# A nanobody against a restriction-modification specificity domain

Our target, a type I restriction modification DNA specificity domain-containing protein, has this sequence: MPNYIIKTHRKDTLYAKPHLFILNKGMNSGKPQNTPFTNSFVVIFQNEKDCESIYFVAYSLWQTKFWHQFLCGSVIPFLRLPDFKKEFNPKASLMMQEHEEHQKNIATLKLLELKEKQFHENINLINDLRRSILYRYCRK

The starting nanobody is: EVQLVESGGGLVQAGESLRLSCAASGSIISTGAVGWYRQPPGKQREGVAAIYSNGSTVYAESVKGRFAISKANAKNTVYLQMNSLRPEDTAVYYCKVTRGFSTYWGQGTQVTVSS

In silico complex, binder last:
């Protein structure tokens, strides 16, 4: 099991070890990011491989809306650090037990992200072409 | 495959300046978190500075006010301007980029500061 430390992110802190951030306010609480926000936790790792694996775990929990049941507050939802630790640690442990399938899923998601970006670029090119052709007919 | 190449290292006298560059072979600088690290002789690698995709910067206490990190997204390059160099700044300097699930390291550039 990977060793990691979960803390509240402090502004202007340089984290030397591999790390990721977790949003802790709003409906996107639990979302992993590489960029800090004022309202985030930081998860600090011993090595890059563990950071990449746990990023996937955090992404999966956020994407499936797992954290919505633990949000506090009525106007601006938020996720408390103790609640995050209590629920994240067992889920990370469980998902990491199937290491080979976990690594295949990470590789698949990286490929899907690349393909999605390519499709968006192609859609933009198609729209540009469509607009160019149609504007010729609008100049009269 | 993405590659990171550091350059701009060398031998300088205390009090002088150097500018390090980290060039990427892909467009990962604009969307990634970029850090500069250094490994002094016989010591563990330590963090120096970072610049995030939103432009925010952070520095190690030992270099605040002397070093400045910046980036040129159009050139896919991150810079570390090192002013008022001290012998204690002698190290191999590395850049690291983290984007989503992936982490990339450069091979390092040597900086030596003589008194």
């Amino acid at each position: 099991m990977p060793n990691y430390i979960i803390k509240t992110h402090r502004k202007d802190t340089l984290y030397a070890k591999p790390h990721l951030f977790i949003l802790n306010k709003g409906m996107n609480s639990g979302k992993p990011q590489n960029t800090p926000f004022t309202n985030s936790f930081v998860v600090i790792f011993q090595n890059e491989k563990d950071c990449e694996s746990i990023y996937f775990v955090a992404y999966s929990l956020w994407q499936t809306k797992f954290w919505h049941q633990f949000l506090c507050g009525s106007v601006i939802p938020f996720l408390r650090l103790p609640d995050f630790k209590k629920e994240f640690n067992p889920k990370a442990s469980l998902m990491m037990q199937e290491h080979e399938e976990h690594q295949k899923n990470i590789a698949t998601l990286k490929l899907l992200e690349l393909k999605e970006k390519q499709f968006h670029e192609n859609i933009n090119l198609i729209n540009d072409l469509r607009r160019s052709i149609l504007y010729r007919y609008c100049r009269k | 495959e993405v590659q990171l190449v550091e350059s701009g290292g060398g031998l300088v006298q205390a009090g002088e300046s150097l500018r390090l560059s980290c060039a990427a072979s892909g467009s990962i600088i604009s969307t990634g978190a970029v850090g500069w690290y250094r490994q002094p002789p016989g010591k563990q690698r330590e963090g120096v500075a970072a610049i995030y995709s939103n432009g925010s910067t952070v520095y190690a206490e030992s270099v605040k006010g002397r070093f400045a990190i910046s980036k040129a997204n159009a050139k896919n390059t991150v810079y570390l301007q090192m002013n008022s160099l001290r012998p204690e700044d002698t190290a191999v300097y590395y850049c690291k980029v983290t984007r989503g699930f992936s982490t990339y390291w450069g091979q390092g550039t040597q900086v030596t500061v003589s008194s």

Numbering runs sequentially along each chain, with no antibody scheme. Every structure and outcome here is computed, and none is measured.

The site combines target loops around Leu14 and Asn34, a strand bearing His19 and Phe21, and a helix carrying Glu48, Glu52 and Tyr55. The nanobody's CDR2 lies against the loops and the strand, while its framework Tyr37 hydrogen bonds to the backbone of target Ala16. CDR3 reaches the helix, where its Lys96 and Thr103 meet target Glu48.

Each variant is compared with the baseline, the best design up to that point. Changes always refer to the nanobody.

## 1. Val58His

We begin in CDR2, where Val58 rests against the target's Asp12, Thr13 and Leu14. With histidine there, predicted affinity is far lower. The variant cannot be placed reliably on the target, so we have no new contacts to inspect. A plausible reading is that the imidazole ring needs more room than this loop allows.

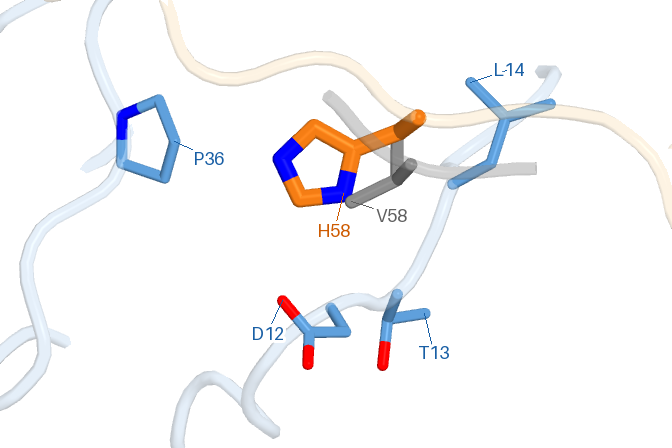
Val58His beside Asp12, Thr13, Leu14 and Pro36, with the old side chain gray, the new one orange and target residues blue. The close-ups each come from a single predicted structure, whose polar contacts are dashed; the description keeps to bonds found in a majority of the models.

## 2. Tyr59Glu

Next door, the nanobody's Tyr59 only grazes target Leu14. Exchanging it for glutamate is computed to be unfavorable. The glutamate makes the same faint contact, so the interface offers little explanation. The ring may help support CDR2, or a negative charge may be unwelcome here.

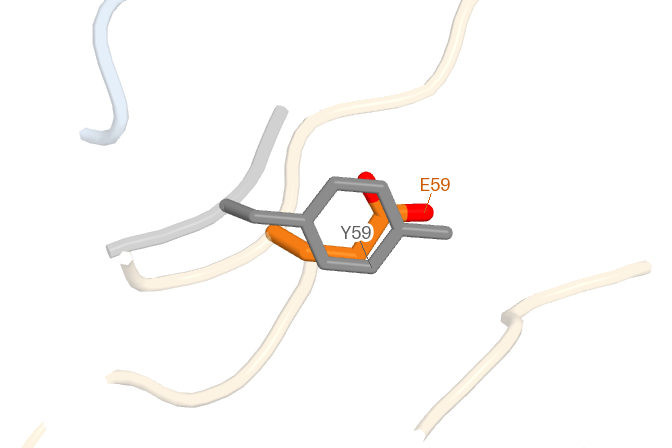
Tyr59Glu, with no target residue near enough to be drawn.

## 3. Asn54Leu

Asn54, in the turn of CDR2, leans on target Thr35. Leucine is similar in size but nonpolar, and computed binding goes down. The new side chain finds no lasting partner. Elsewhere, nanobody Phe101 reaches the target's Tyr59, while Tyr37 loses its hydrogen bond to target Ala16. A compact polar residue probably suits this turn and the neighboring threonine better.

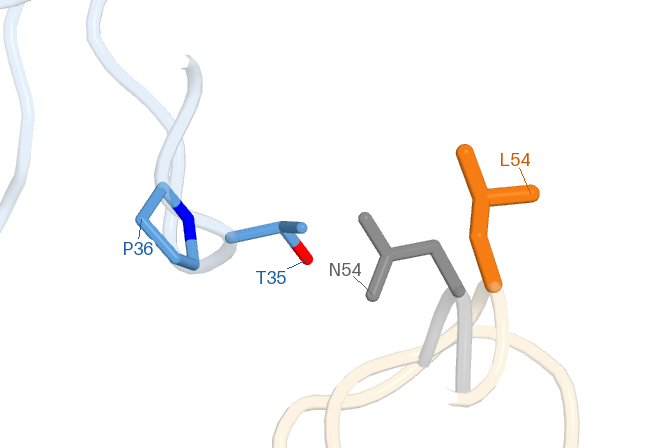
Asn54Leu near target Thr35 and Pro36.

## 4. Ser56Thr

Ser56, also in CDR2, has no consistent contact with the target. Threonine adds a methyl group, and predicted binding is essentially unchanged. It too stays clear of the target, which likely explains the tolerance. Nanobody Phe101 picks up target Tyr59, and Arg99 moves away from the like charge of target Lys117, with no net benefit. We keep serine.

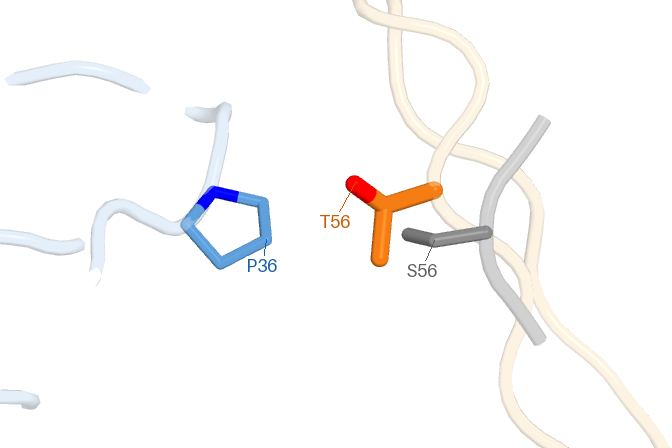
Ser56Thr near target Pro36.

## 5. Tyr52Lys

Now take Tyr52, whose ring sits in CDR2 against the target's Phe21, Thr35 and Pro36. Lysine brings a large predicted loss, and no dependable bound arrangement emerges. Phenylalanine and proline are good partners for a flat aromatic face, which a flexible, charged chain presumably cannot imitate.

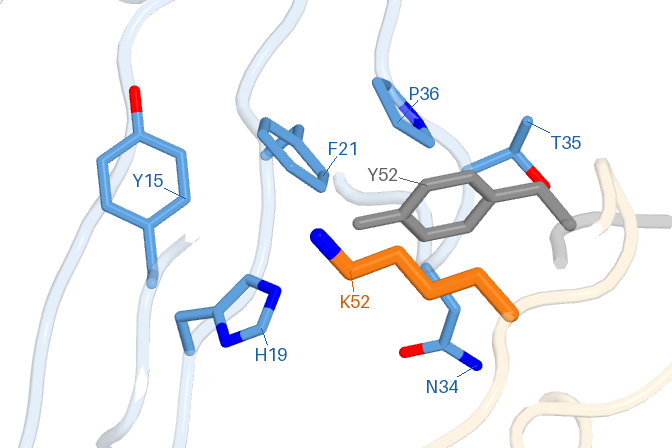
Tyr52Lys among target Tyr15, His19, Phe21, Asn34, Thr35 and Pro36.

## 6. Asn54Trp

We return to Asn54 and its contact with target Thr35, this time with tryptophan. The change is predicted to impair binding, and the model leaves the nanobody's position uncertain. Taken with leucine, this suggests that hydrophobic surface, whether medium or large, is a poor substitute for the polar amide.

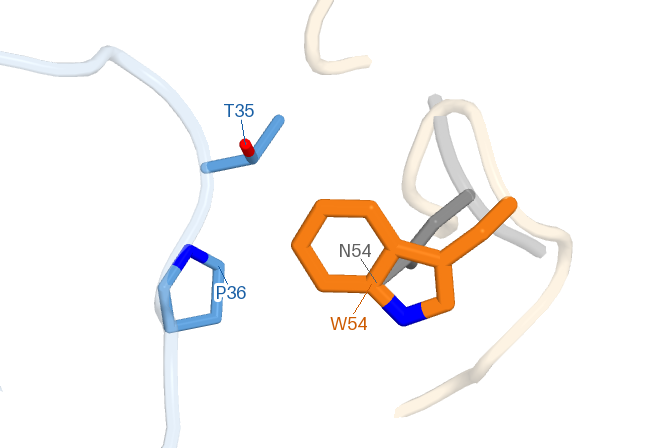
Asn54Trp beside target Thr35 and Pro36.

## 7. Ser27Tyr

Over in CDR1, Ser27 just brushes target Lys117. Put tyrosine in its place and computed binding drops sharply. There is no trustworthy complex to examine, and so light a starting contact does not explain the size of the effect. The ring might crowd the target or reshape CDR1.

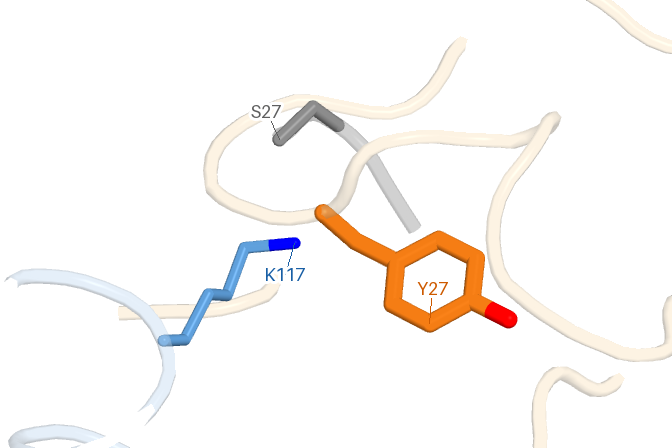
Ser27Tyr near target Lys117.

## 8. Thr98Ile

Thr98 in CDR3 makes glancing contact with target Asn34. Isoleucine keeps the branched shape, drops the hydroxyl and adds bulk. The result is computed to be strongly unfavorable, with no settled placement on the target. The space beside the asparagine may require something small or polar, and isoleucine is neither.

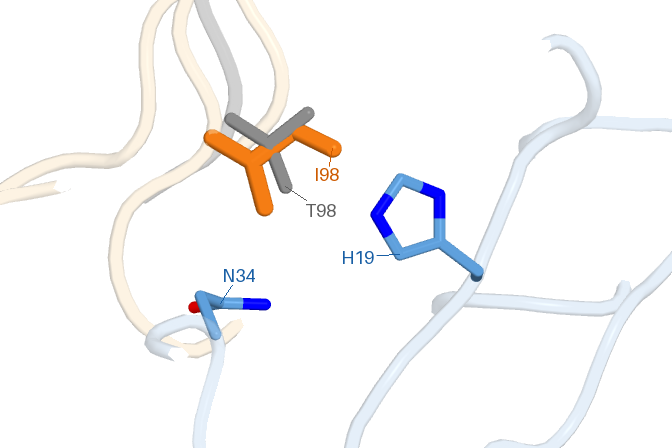
Thr98Ile with target His19 and Asn34.

## 9. Val58Ile

Back at Val58, against target Asp12, Thr13 and Leu14, isoleucine adds just one carbon. Predicted affinity is lower. The isoleucine touches the same residues, but nanobody Tyr37 loses its hydrogen bond to target Ala16. As with histidine, extra volume looks like the problem, perhaps because it holds this face of the nanobody away from the loop.

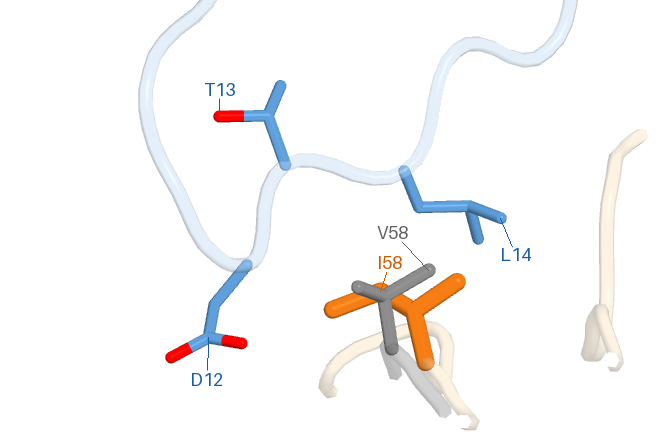
Val58Ile against target Asp12, Thr13 and Leu14.

## 10. Ala33Ser

The methyl group of Ala33, in CDR1, nestles against target Asn34. Changing it to serine gives a predicted loss. Yet serine hydrogen bonds to the Asn34 backbone, and nanobody Ser27 gains a bond to target Lys117, while the Tyr37 bond to target Ala16 disappears. A hydroxyl must give up water to enter an interface, and the new bonds may not repay that cost.

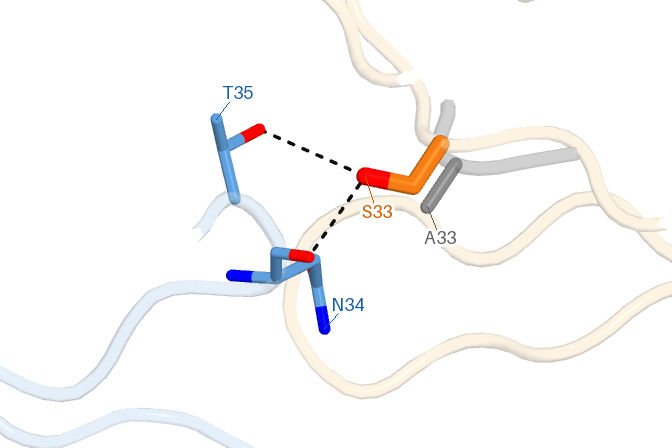
Ala33Ser next to target Asn34 and Thr35.

## 11. Thr98Ser

Here Thr98, lightly touching target Asn34, gives up its methyl and keeps its hydroxyl. Computed binding stays about level, and the baseline retains threonine. Serine sits more snugly against Asn34, consistent with a place for small polar residues. Notice that nanobody Tyr37 loses its bond to target Ala16 here too, so that loss alone need not lower predicted affinity.

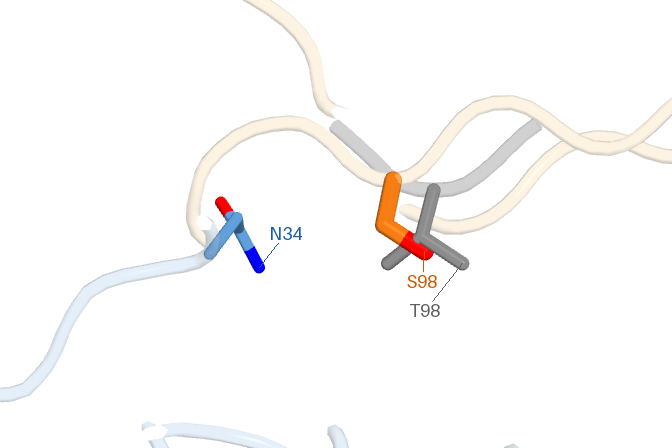
Thr98Ser beside target Asn34.

## 12. Gly100Val

Gly100 in CDR3 uses its backbone to hydrogen bond with target Asn34. Introducing valine is predicted to impair binding. Valine contacts target Tyr55, but the backbone bond is gone, as are nanobody Ala33's contact with Asn34 and Ser53's bond to target Thr35. Glycine allows backbone angles that valine resists, so the loop probably shifts and loosens the neighboring fit.

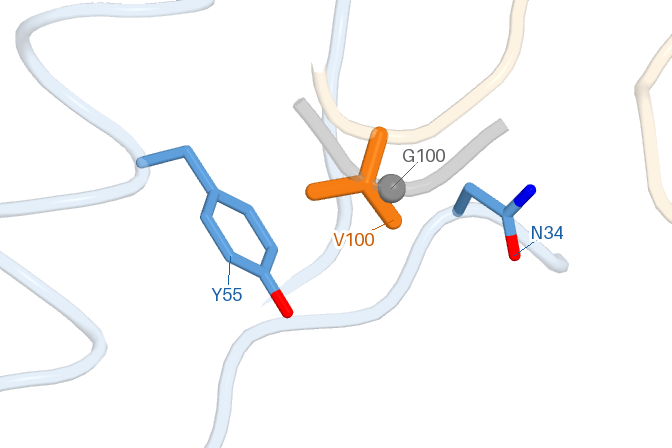
Gly100Val with target Asn34 and Tyr55.

## 13. Phe101His

Phe101 extends from CDR3 to the target's Tyr55, Leu109 and Lys110. With histidine, predicted affinity falls a long way, and the model finds no convincing complex. Histidine is still aromatic, but smaller and much more polar. This patch of ring and aliphatic carbon seems to call for a more hydrophobic partner.

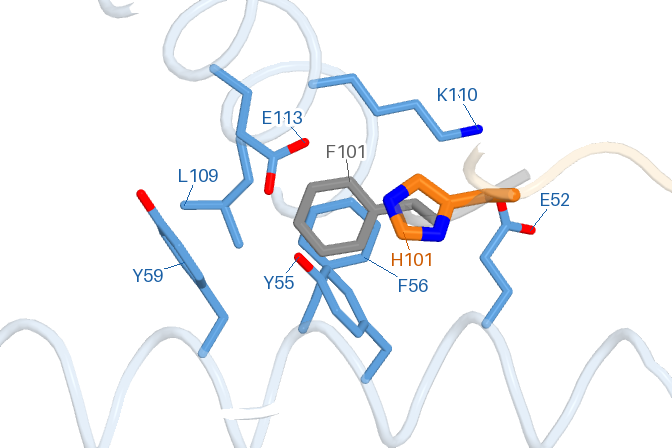
Phe101His among the target's Glu52, Tyr55, Phe56, Tyr59, Leu109, Lys110 and Glu113.

## 14. Tyr52Ser

Consider again Tyr52, lying against target Phe21, Thr35 and Pro36. Serine preserves a hydroxyl and removes the ring. That is computed to be highly unfavorable, and the binding geometry becomes uncertain. Since both a long charged residue and a short neutral one fare badly, the missing ring is the likeliest common cause.

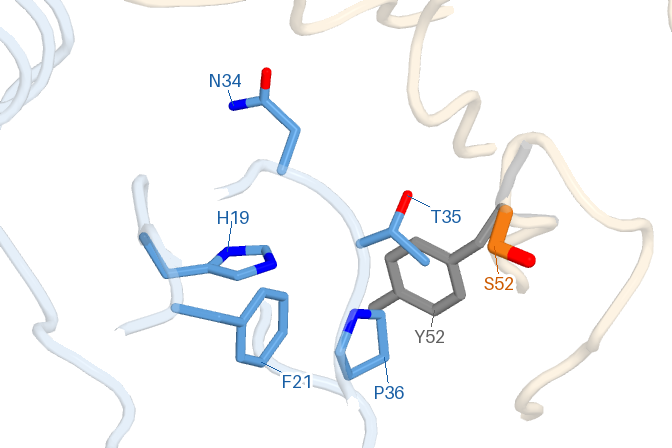
Tyr52Ser, laid onto the earlier design's pose, with target His19, Phe21, Asn34, Thr35 and Pro36.

## 15. Val58Ala

This variant replaces Val58, the neighbor of target Asp12, Thr13 and Leu14, with alanine. Computed binding goes up, and Val58Ala enters the baseline. Alanine keeps Asp12 and Leu14 but lets go of Thr13. Meanwhile nanobody Asn54 gains a hydrogen bond to the backbone of target Pro36, and Phe101 reaches target Tyr59. Set beside histidine and isoleucine, this suggests that less bulk lets CDR2 settle more comfortably.

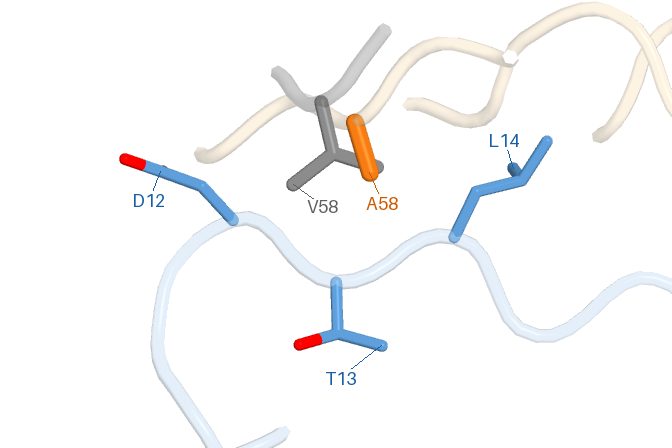
Val58Ala against target Asp12, Thr13 and Leu14.

## 16. Ser56Pro

In the new baseline, Ser56 skims target Pro36. Proline makes little difference to predicted affinity, so serine stays. The new ring lies against Pro36, while nanobody Ser53 loses its hydrogen bond to target Thr35. These effects may cancel, or this position may simply be permissive, as the threonine variant also suggests.

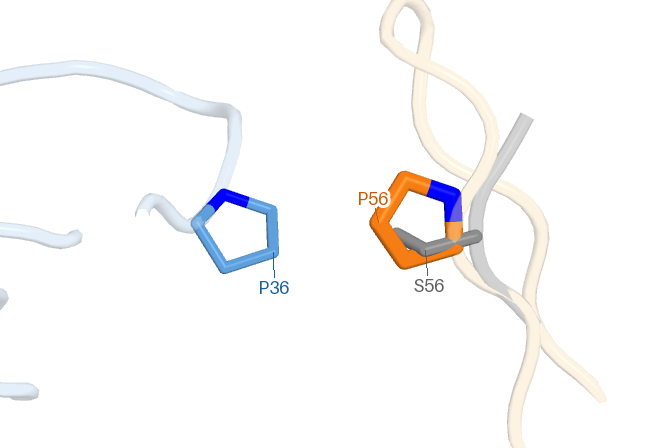
Ser56Pro beside target Pro36.

## 17. Ser53Pro

Ser53 in CDR2 hydrogen bonds to target Thr35. Here proline produces a large predicted loss. It touches Thr35 without bonding, and nanobody Thr98 closes on target Asn34. But Asn54 loses its bond to target Pro36, and Tyr37 loses both its bond and its packing with target Ala16. Such widespread disruption suggests that proline's rigid backbone distorts CDR2, a cost beyond the missing hydroxyl.

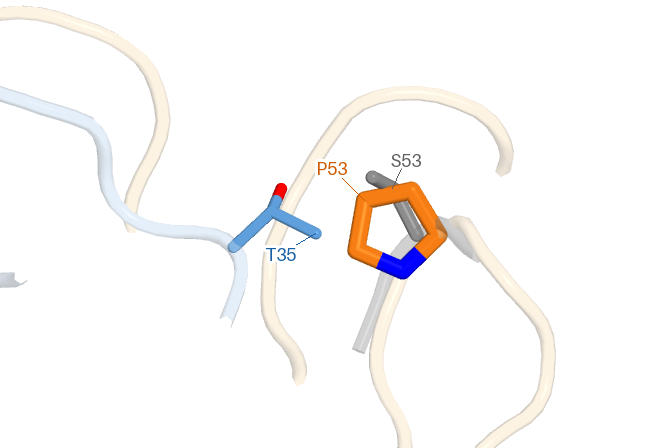
Ser53Pro next to target Thr35.

## 18. Ala50Leu

Ala50, at the base of CDR2, scarcely reaches target Leu14. Leucine is predicted to improve binding, and we carry it forward. It fits against Leu14, probably filling hydrophobic space that alanine leaves empty. Nanobody Tyr52 also gains target His19, Ser56 meets Pro36, and Phe101 meets Cys51. The gain comes even though Ala33 leaves target Asn34 and both Ser53 and Asn54 lose their hydrogen bonds to the target.

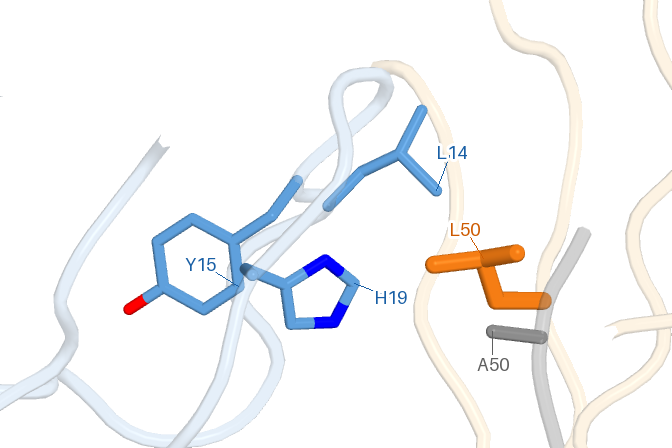
Ala50Leu with target Leu14, Tyr15 and His19.

## What this target asks of a binder

The best design is Ala50Leu/Val58Ala: EVQLVESGGGLVQAGESLRLSCAASGSIISTGAVGWYRQPPGKQREGVALIYSNGSTAYAESVKGRFAISKANAKNTVYLQMNSLRPEDTAVYYCKVTRGFSTYWGQGTQVTVSS

Its predicted affinity is far higher than that of the starting nanobody, though the modelled interface is only moderately certain.

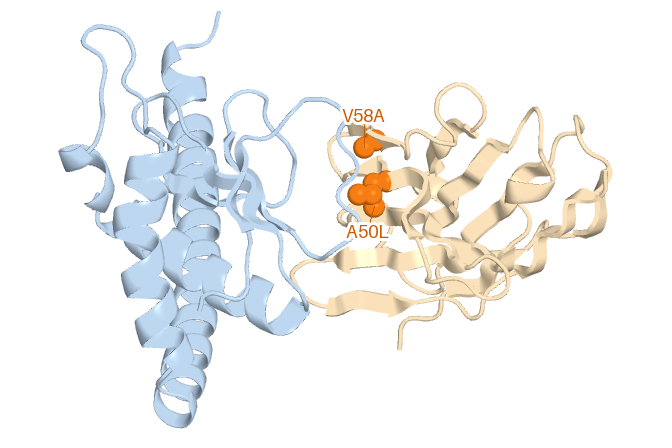
The final complex, with the target pale blue, the nanobody pale orange and the side chains changed by Ala50Leu/Val58Ala as orange spheres.

The predictions favor aromatic anchors at nanobody positions 52 and 101. In the final model, Tyr52 lies against the target's His19, Phe21, Thr35 and Pro36 and hydrogen bonds to His19, while Phe101 rests on the helix at Cys51, Glu52 and Tyr55. Nanobody Tyr37 and Thr103 add hydrogen bonds to target Ala16 and Glu48, although neither position is varied here.

Around target Leu14, they favor careful placement of volume: a hydrophobic leucine at nanobody position 50 and a small alanine at 58. Facing the target's Asn34 to Pro36 loop, they favor compact nanobody residues, namely Ala33, Ser53, Asn54, Gly100 and threonine or serine at 98. Position 56 accepts serine, threonine or proline.

They argue against bulk at nanobody positions 27, 58 and 98, hydrophobic replacements at 54, proline at 53, glutamate at 59 and polar substitutes for either aromatic anchor. Across these variants, a well-fitted nonpolar surface appears to count for more in predicted binding than an extra hydrogen bond.